Our target was the S-chain of glutamate mutase from Actinomycetes, with this sequence: MTGLGSPGVVPRDDAPRGDVPRGDVPRGETGRLDVVVTGTSSDAHTWNLIYLELLLTEWGNRVTNLGPCVPDALLLDHCTARVPDLIVVSSVNGHGANDGLRLIGAIRETAELAATPVVIGGKLGTLGDGSAAWGPRLRDAGYDAVFDDSVGVLQFHGFLEKLRAEARC

The binder was a nanobody, and it started out like this: EVQLVESGGGVVQPGGSLRLSCAASGFTSDDDLMSWVRQAPGKGPEWVSWIIQLVGSTFYADSVKGRFTISRDNSKNTLYLQMNSLRPEDTALYYCATDKIFGGPFESSSQGTLVTVSS

Predicted structure:
Amino acid sequence: MTGLGSPGVVPRDDAPRGDVPRGDVPRGETGRLDVVVTGTSSDAHTWNLIYLELLLTEWGNRVTNLGPCVPDALLLDHCTARVPDLIVVSSVNGHGANDGLRLIGAIRETAELAATPVVIGGKLGTLGDGSAAWGPRLRDAGYDAVFDDSVGVLQFHGFLEKLRAEARC
Amino acid sequence: EVQLVESGGGVVQPGGSLRLSCAASGFTSDDDLMSWVRQAPGKGPEWVSWIIQLVGSTFYADSVKGRFTISRDNSKNTLYLQMNSLRPEDTALYYCATDKIFGGPFESSSQGTLVTVSS
Repeated sequence: MTGLGSPGVVPRDDAPRGDVPRGDVPRGETGRLDVVVTGTSSDAHTWNLIYLELLLTEWGNRVTNLGPCVPDALLLDHCTARVPDLIVVSSVNGHGANDGLRLIGAIRETAELAATPVVIGGKLGTLGDGSAAWGPRLRDAGYDAVFDDSVGVLQFHGFLEKLRAEARC
Repeated sequence: EVQLVESGGGVVQPGGSLRLSCAASGFTSDDDLMSWVRQAPGKGPEWVSWIIQLVGSTFYADSVKGRFTISRDNSKNTLYLQMNSLRPEDTALYYCATDKIFGGPFESSSQGTLVTVSS
């Protein structure tokens, strides 16, 4: 819910949306994605997932946040029961590269999810061999995008807009 | 790098108001999350409020909802925190910070501004 009243303290959001049409009907349904946000099995952090959920919801998506410490099997069960338009994996505990490699392998071997867009981001750490080259290896393993912890809102928004455009076609 | 300078702190009685400012020197991106963080004496840091610069959405900790308002003036590259109905438990050193959507700990180069709420 956006605030009302005082200028300068309220986002420039349009005011009420309830019974007051805005002329043209918003294209929320045509631009809405069903997004799953998830932590990795080893990561107990929650604030990174809350940021993603709030932002994605503000952009008009339907968001399911599975929370921290999500076992791979639980993620797969959830997503095969209702295939999302996008899976967003986030980890900030330094094990995300290794957890991410394992997870994407399981996702791509799951027929219902073989083509589902999946991204990973955060403080992903190093791979088990000590390598910091996790970006290319994660993409080669099947992630559609890899976002380190320096990625800004505009870059992520751009990815989502591209995804929305592809869904309409 | 971005340098952040807070101002506007001071001593105020319970029920009073203050407006904190955070001036950015150097370049900030519309692509950043900007936030207010506070640290009370003897306690760890606590997120107070966020604003997502690109879309203007605002978020608040439950402890300050309805009393504090975050805002930004893009023309002055300045973040504000309007604090109303102040309580003694709002006494803290207040920092502004930037962060990224997939980010970790706060990026801060500021010393903060002290707010003391006491009679």

Let's get to know the site, numbering each chain sequentially rather than by an antibody scheme. On the target, one helical stretch supplied Trp47, Tyr51, Leu52, Leu55, Glu58 and Trp59, and another supplied Val153, Leu154 and Phe156. Strands added Val88, Gly121 and Phe147, while loops brought in His45, Val92, Lys123 and Asp149 through Gly152.

All the structures and binding effects here were computed, not measured. Each trial made replacements in the best binder so far, which I'll call the reference, and was compared with it.

## Trial 1: S29D/I101F

We begin with S29D/I101F. Binder Ser29 had no stable contact, while Ile101 lay against target Leu52, Leu55, Val153 and Phe156. The variant was predicted to lose affinity, so the starting design remained the reference. It could not be placed reliably on the target. A phenyl ring may have fitted poorly where isoleucine sat, but the new aspartate could also have contributed.

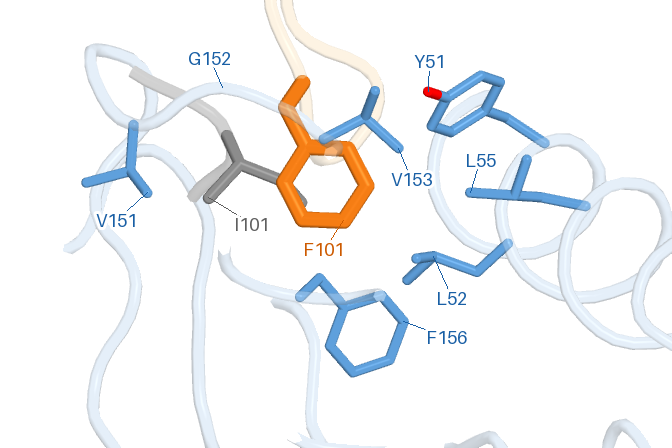
I101F is shown near target Leu52, Leu55, Val153 and Phe156, with the old side chain gray, the new one orange and target residues blue. These views use one predicted model apiece and draw its polar contacts as dashes; a bond that most other predictions lack is treated as absent in the text.

## Trial 2: F102I/G104E

Binder Phe102 nestled among target Leu52, Val88, Gly121, Phe147 and Phe156, and Gly104 grazed target Trp47 and Asp149. When F102I/G104E was introduced into the reference, predicted binding was weakened. No dependable structure emerged. Perhaps isoleucine filled the hydrophobic pocket less well, though we can't separate that from the added charge.

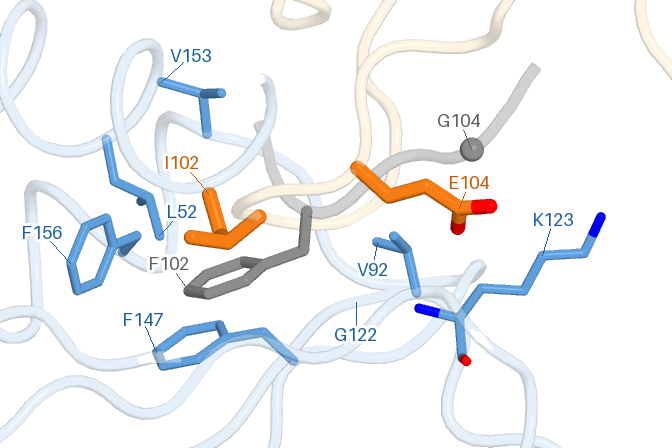
F102I/G104E appears with target Leu52, Val92, Lys123, Phe147 and Phe156.

## Trial 3: L33V/G104K

Binder Leu33 rested on target Tyr51, while Gly104 hardly reached the target. L33V/G104K was tried, and binding rose, per the model, making this the reference. In a shifted pose, Val33 still met Tyr51, Lys104 lay against target His45 and Val92, and binder Asp99 gained a hydrogen bond to Tyr51. Lysine's long chain plausibly covered surface that glycine left open, although valine may share the credit.

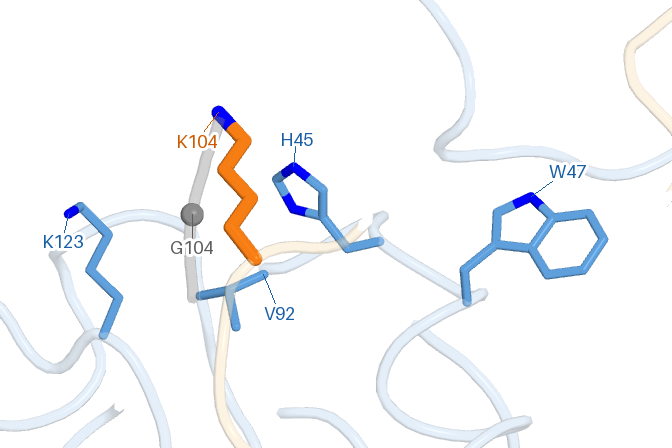
G104K is drawn beside target His45, Trp47, Val92 and Lys123.

## Trial 4: G56S

Now consider G56S, at a binder glycine with no lasting target contact. With the binder carrying it, computed affinity rose, and serine was carried forward. It found no steady partner either, but the pose moved. Binder Asp31 gained a backbone-to-backbone hydrogen bond with target Val153, and both touched target Leu154 and bonded to its backbone. Binder Ile52 left target Leu55, and Asp99 lost its new bond. The benefit was probably indirect, perhaps through a less flexible loop.

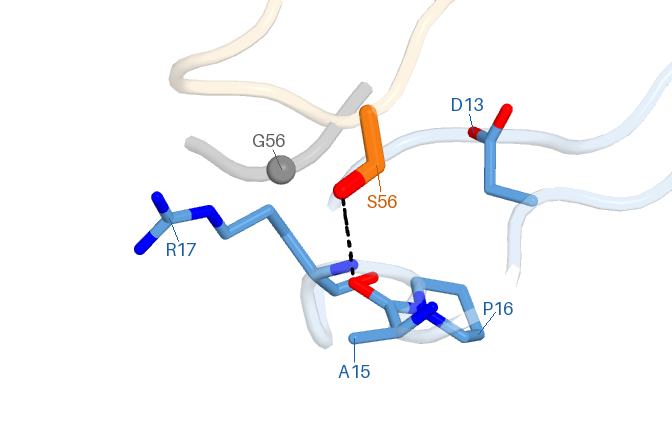
G56S is shown with target Asp13, Ala15, Pro16 and Arg17.

## Trial 5: I101Y

By now, binder Ile101 touched target Leu55, Trp59, Val153 and Phe156. The I101Y variant was predicted to lose a great deal of affinity and was set aside. With no trustworthy pose, we can only infer that a bulky ring with a polar hydroxyl suited this greasy patch poorly.

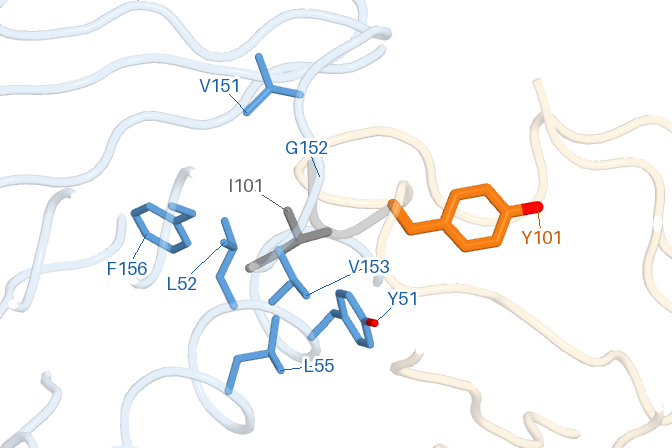
I101Y appears among target Tyr51, Leu52, Leu55, Val153 and Phe156.

## Trial 6: D31E

Binder Asp31 sat against target Gly152, Val153 and Leu154, hydrogen bonding to the backbone of the latter two. When D31E was introduced, modelled binding was weakened. Glu31 still touched Val153 and Leu154 but made none of those bonds, and binder Lys100 came away from target Asp149 and Ser150. The charge was unchanged, so length was the likely problem: an extra methylene could carry the carboxylate past its partners.

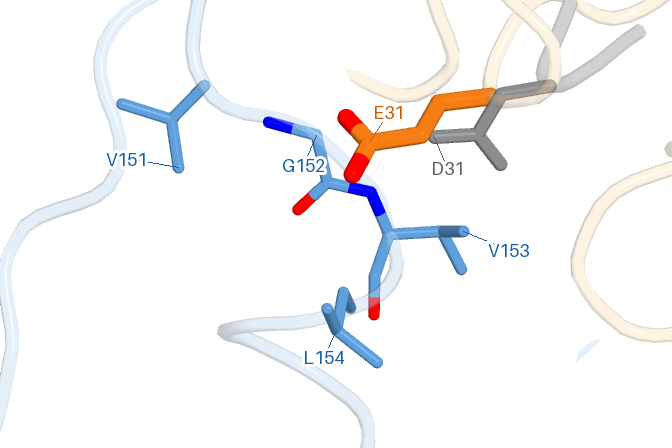
D31E is drawn with target Val151, Gly152, Val153 and Leu154.

## Trial 7: D31I/W50M

D31I/W50M replaced that same hydrogen-bonding aspartate along with binder Trp50, which leaned on target Leu55 and Glu58. The pair was tried, and binding dropped sharply, per the model. Ile31 held no stable contact, Met50 moved to target Tyr51 and Leu54, and binder Ser57 lost its hydrogen bond to target Trp59. Isoleucine's side chain cannot accept hydrogen bonds, which probably mattered, but so might the loss of tryptophan's broad ring.

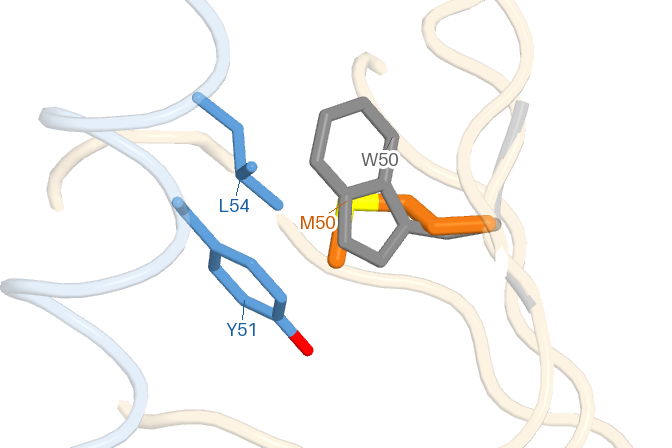
W50M is shown near target Tyr51 and Leu54, with the old binder laid onto the new pose.

## Trial 8: I101E/F102W

What about I101E/F102W? Binder Ile101 and Phe102 occupied adjoining hydrophobic surfaces, around target Leu55 and Phe147 respectively. With both replacements in the binder, predicted affinity fell steeply, and no reliable complex was obtained. Burying a carboxylate is generally costly, and tryptophan may have been too large for the pocket. Either could explain the result.

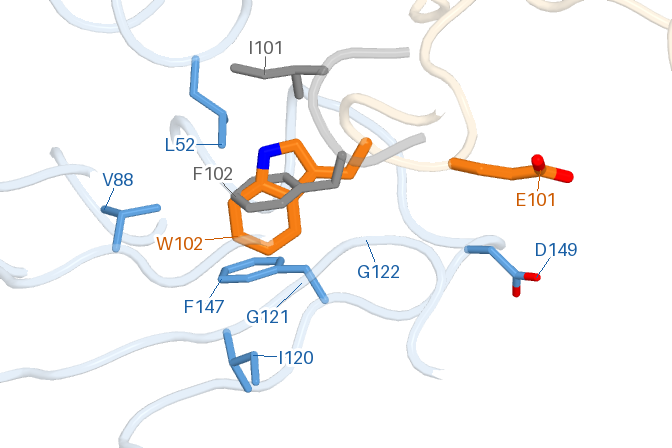
I101E/F102W appears with target Leu52, Val88, Gly121 and Phe147.

## Trial 9: I101L

I101L simply moved the branch point of the side chain facing target Leu55, Trp59, Val153 and Phe156. This variant was computed to lose affinity. Leu101 exchanged Trp59 for target Leu52, and as the pose adjusted, binder Asp31 lost its backbone-to-backbone bond with Val153. Leucine and isoleucine are similarly hydrophobic, so shape apparently counted too.

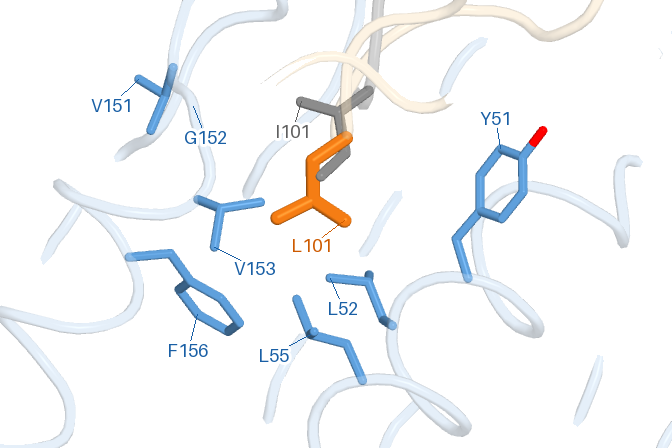
I101L is drawn among target Leu52, Leu55, Val153 and Phe156.

## Trial 10: I101F/K104G

Binder Ile101 was seated in its hydrophobic patch, and Lys104 now lay along target Val92 and Lys123. When I101F/K104G was introduced, predicted binding was greatly weakened. Phe101 touched target Gly152, Val153 and Phe156 and made a backbone hydrogen bond to target Tyr51, but left Leu55 and Trp59. Gly104 only brushed target Asn48 and Val92, and binder Asp31 lost part of its hold. Both replacements may have cost useful packing.

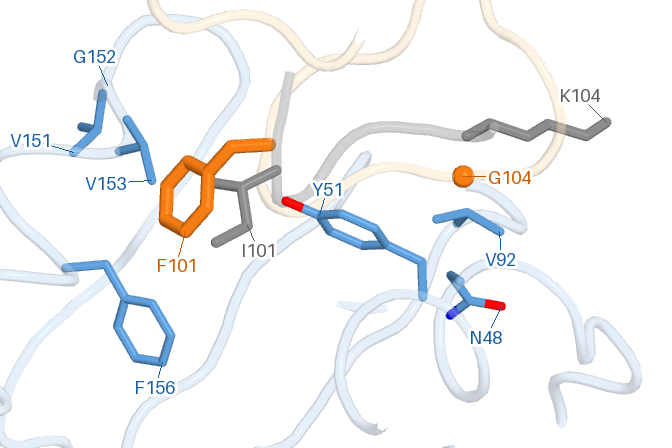
I101F/K104G is shown with target Asn48, Tyr51, Val92, Val153 and Phe156.

## Trial 11: T58H/K104F

Binder Thr58 skimmed target Glu58, while Lys104 contacted target Val92 and Lys123. T58H/K104F was tried, and modelled binding dropped. His58 stayed marginal, and Phe104 kept lysine's partners and added target His45. Yet the binder shifted, and its Asp31 lost the hydrogen bonds to the target backbone. Extra local packing seems not to have paid for that loss, whichever replacement caused it.

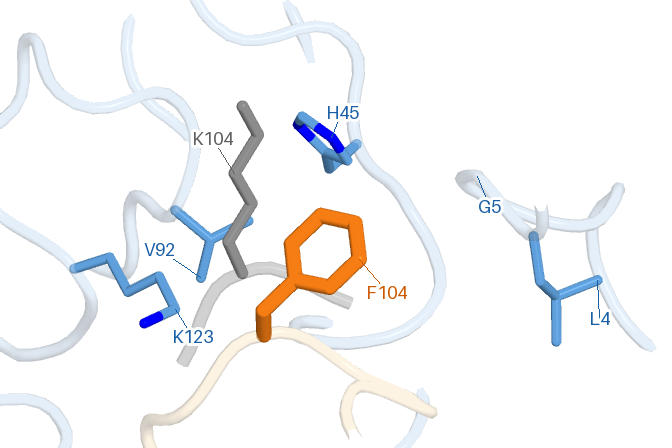
K104F appears beside target His45, Val92 and Lys123.

## Trial 12: L54W

The binder's Leu54 rested against the target's Leu154. With the binder carrying L54W, its expected affinity fell. Tryptophan kept that contact and reached target His157 as well. However, binder Asp31 lost its backbone-to-backbone bond, Ser57 its bond to target Trp59, and Ile101 its contact with target Phe156. The larger ring probably nudged the binder out of a better fit.

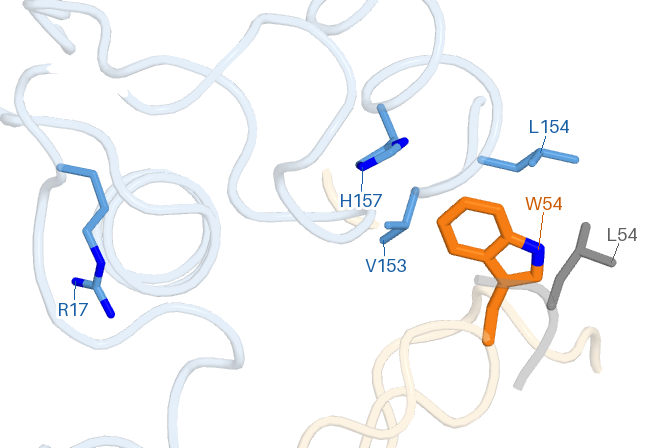
L54W is drawn with target Arg17, Val153, Leu154 and His157.

## Trial 13: S57N

Binder Ser57 formed a hydrogen bond with target Trp59. The S57N variant was predicted to lose much of its affinity. Asn57 lacked that bond and only grazed target Leu55 and Glu58, while binder Asp31 loosened in the altered pose. Asparagine can form hydrogen bonds too, but its longer side chain presumably had unsuitable geometry here.

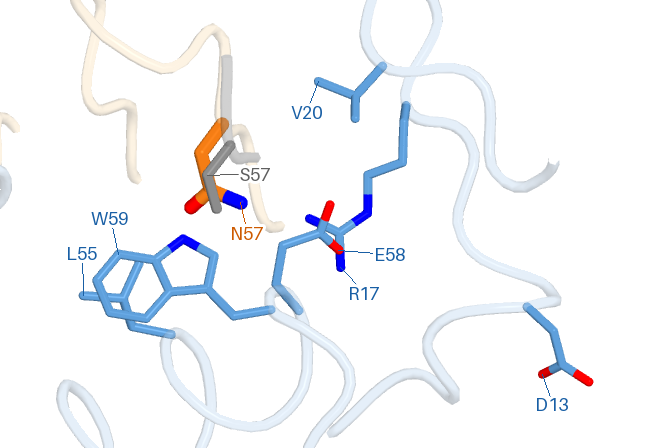
S57N is shown near target Leu55, Glu58 and Trp59.

## Trial 14: F102N

Recall that binder Phe102 sat among target Leu52, Val88, Gly121, Phe147 and Phe156. When F102N was introduced alone, computed binding was severely weakened. There was no convincing pose to inspect, but a small polar amide would be expected to leave this pocket underfilled and its own hydrogen-bonding groups unsatisfied.

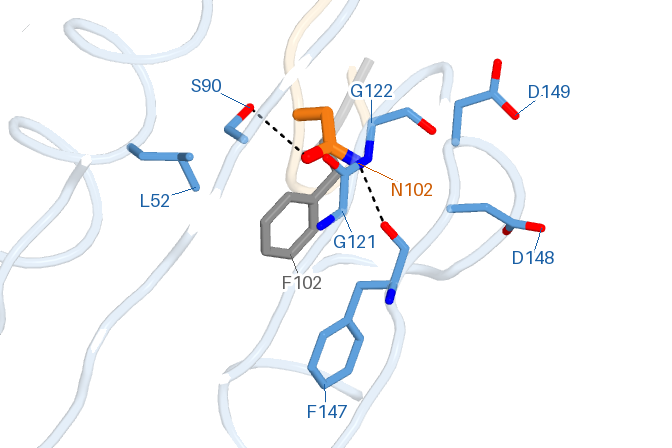
F102N appears with target Leu52, Gly121, Gly122 and Phe147.

## Trial 15: Q53E/I101F

Binder Gln53 had no regular partner, whereas Ile101 met target Leu55, Trp59, Val153 and Phe156. Q53E/I101F was tried, and binding dropped markedly, per the model, leaving the placement uncertain. That was consistent with a poor fit for rings at position 101, though glutamate's contribution remained unknown.

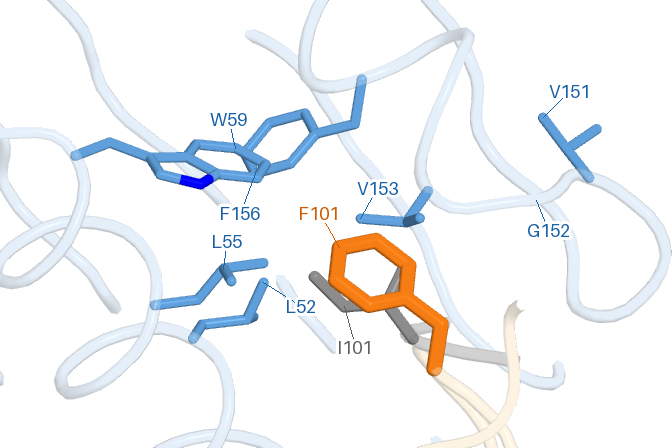
I101F is drawn among target Leu55, Trp59, Val153 and Phe156.

## Trial 16: L54A/S56D

Binder Leu54 touched target Leu154, and Ser56 had no persistent contact. With the binder carrying L54A/S56D, predicted affinity rose, and this became the reference. Ala54 still touched Leu154 and Asp56 gained no steady partner, so the contacts don't explain the improvement. Less bulk at position 54 or a change in loop preference at 56 might have helped.

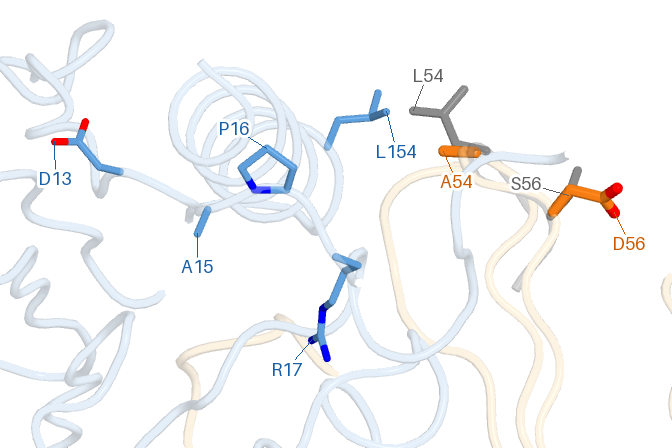
L54A/S56D is shown with target Asp13, Ala15, Pro16, Arg17 and Leu154.

## Trial 17: E107D

Binder Glu107 made a salt bridge with target Lys123. The E107D variant was predicted to suffer a large loss of affinity. Asp107 had no stable contact, and elsewhere binder Asp31 lost its backbone-to-backbone bond and Ser57 its bond to target Trp59. Aspartate kept the charge but was probably too short to reach the lysine.

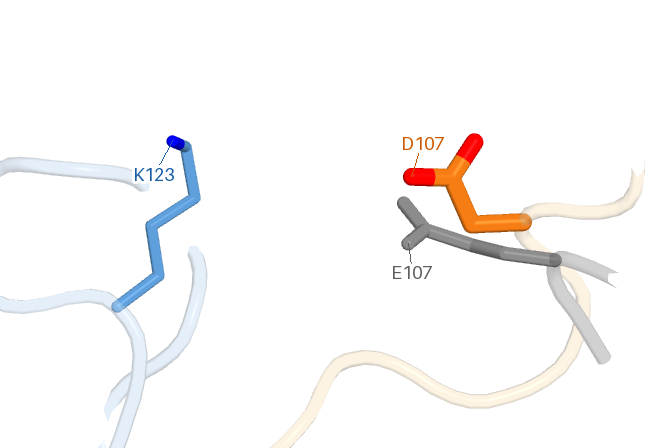
E107D appears alongside target Lys123.

## Trial 18: V33I/I101F

Binder Val33 lay on target Tyr51, and Ile101 now contacted target Leu52, Leu55, Trp59, Val153 and Phe156. When V33I/I101F was introduced, modelled binding was much weakened. Ile33 kept Tyr51, and Phe101 kept all its partners except Trp59. Binder Asp99 regained its bond to Tyr51, but Asp31 and Ser57 lost theirs to Val153 and Trp59. Added bulk at either position may have disturbed those bonds.

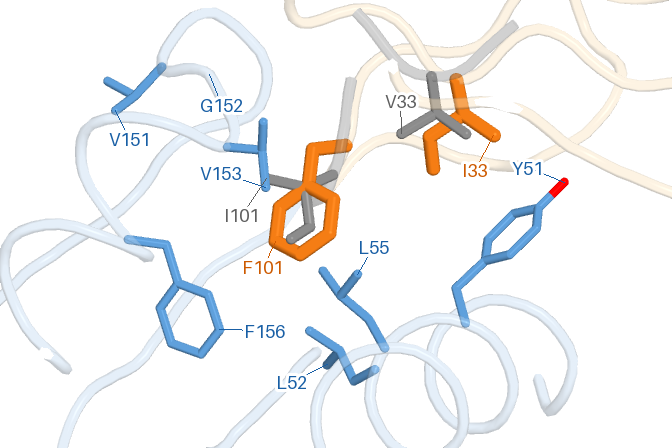
V33I/I101F is drawn with target Tyr51, Leu52, Leu55, Val153 and Phe156.

## Taking stock

The best design in this series came from trial 16. It differed from the start by L33V/L54A/G56D/G104K and was predicted to bind far better, with a confidently modelled interface.

Here is its sequence: EVQLVESGGGVVQPGGSLRLSCAASGFTSDDDVMSWVRQAPGKGPEWVSWIIQAVDSTFYADSVKGRFTISRDNSKNTLYLQMNSLRPEDTALYYCATDKIFGKPFESSSQGTLVTVSS

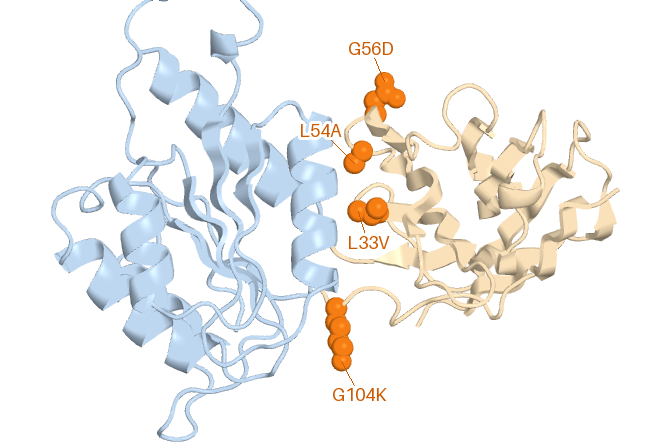
The whole final complex is shown with the target pale blue, the binder pale orange and side chains that differ from the start as orange spheres.

So what did this target want from a binder? The predictions favored a closely fitted hydrophobic center: isoleucine at binder position 101, between the target's helices, and phenylalanine at 102, in the pocket by target Val88 and Phe147. Around that center, they favored polar side chains of particular lengths: Asp31 for the backbone of target Val153 and Leu154, Ser57 for target Trp59, and Glu107 for target Lys123.

Binder Val33 with Lys104, and Ala54 with Asp56, were favored as pairs, and serine on its own outranked glycine at 56. The predictions argued against rings at 101, a small polar residue at 102 and tryptophan at 54. They also argued against lengthening Asp31 or Ser57, shortening Glu107, or adding contacts at the edge at the expense of the hydrogen bonds already in place.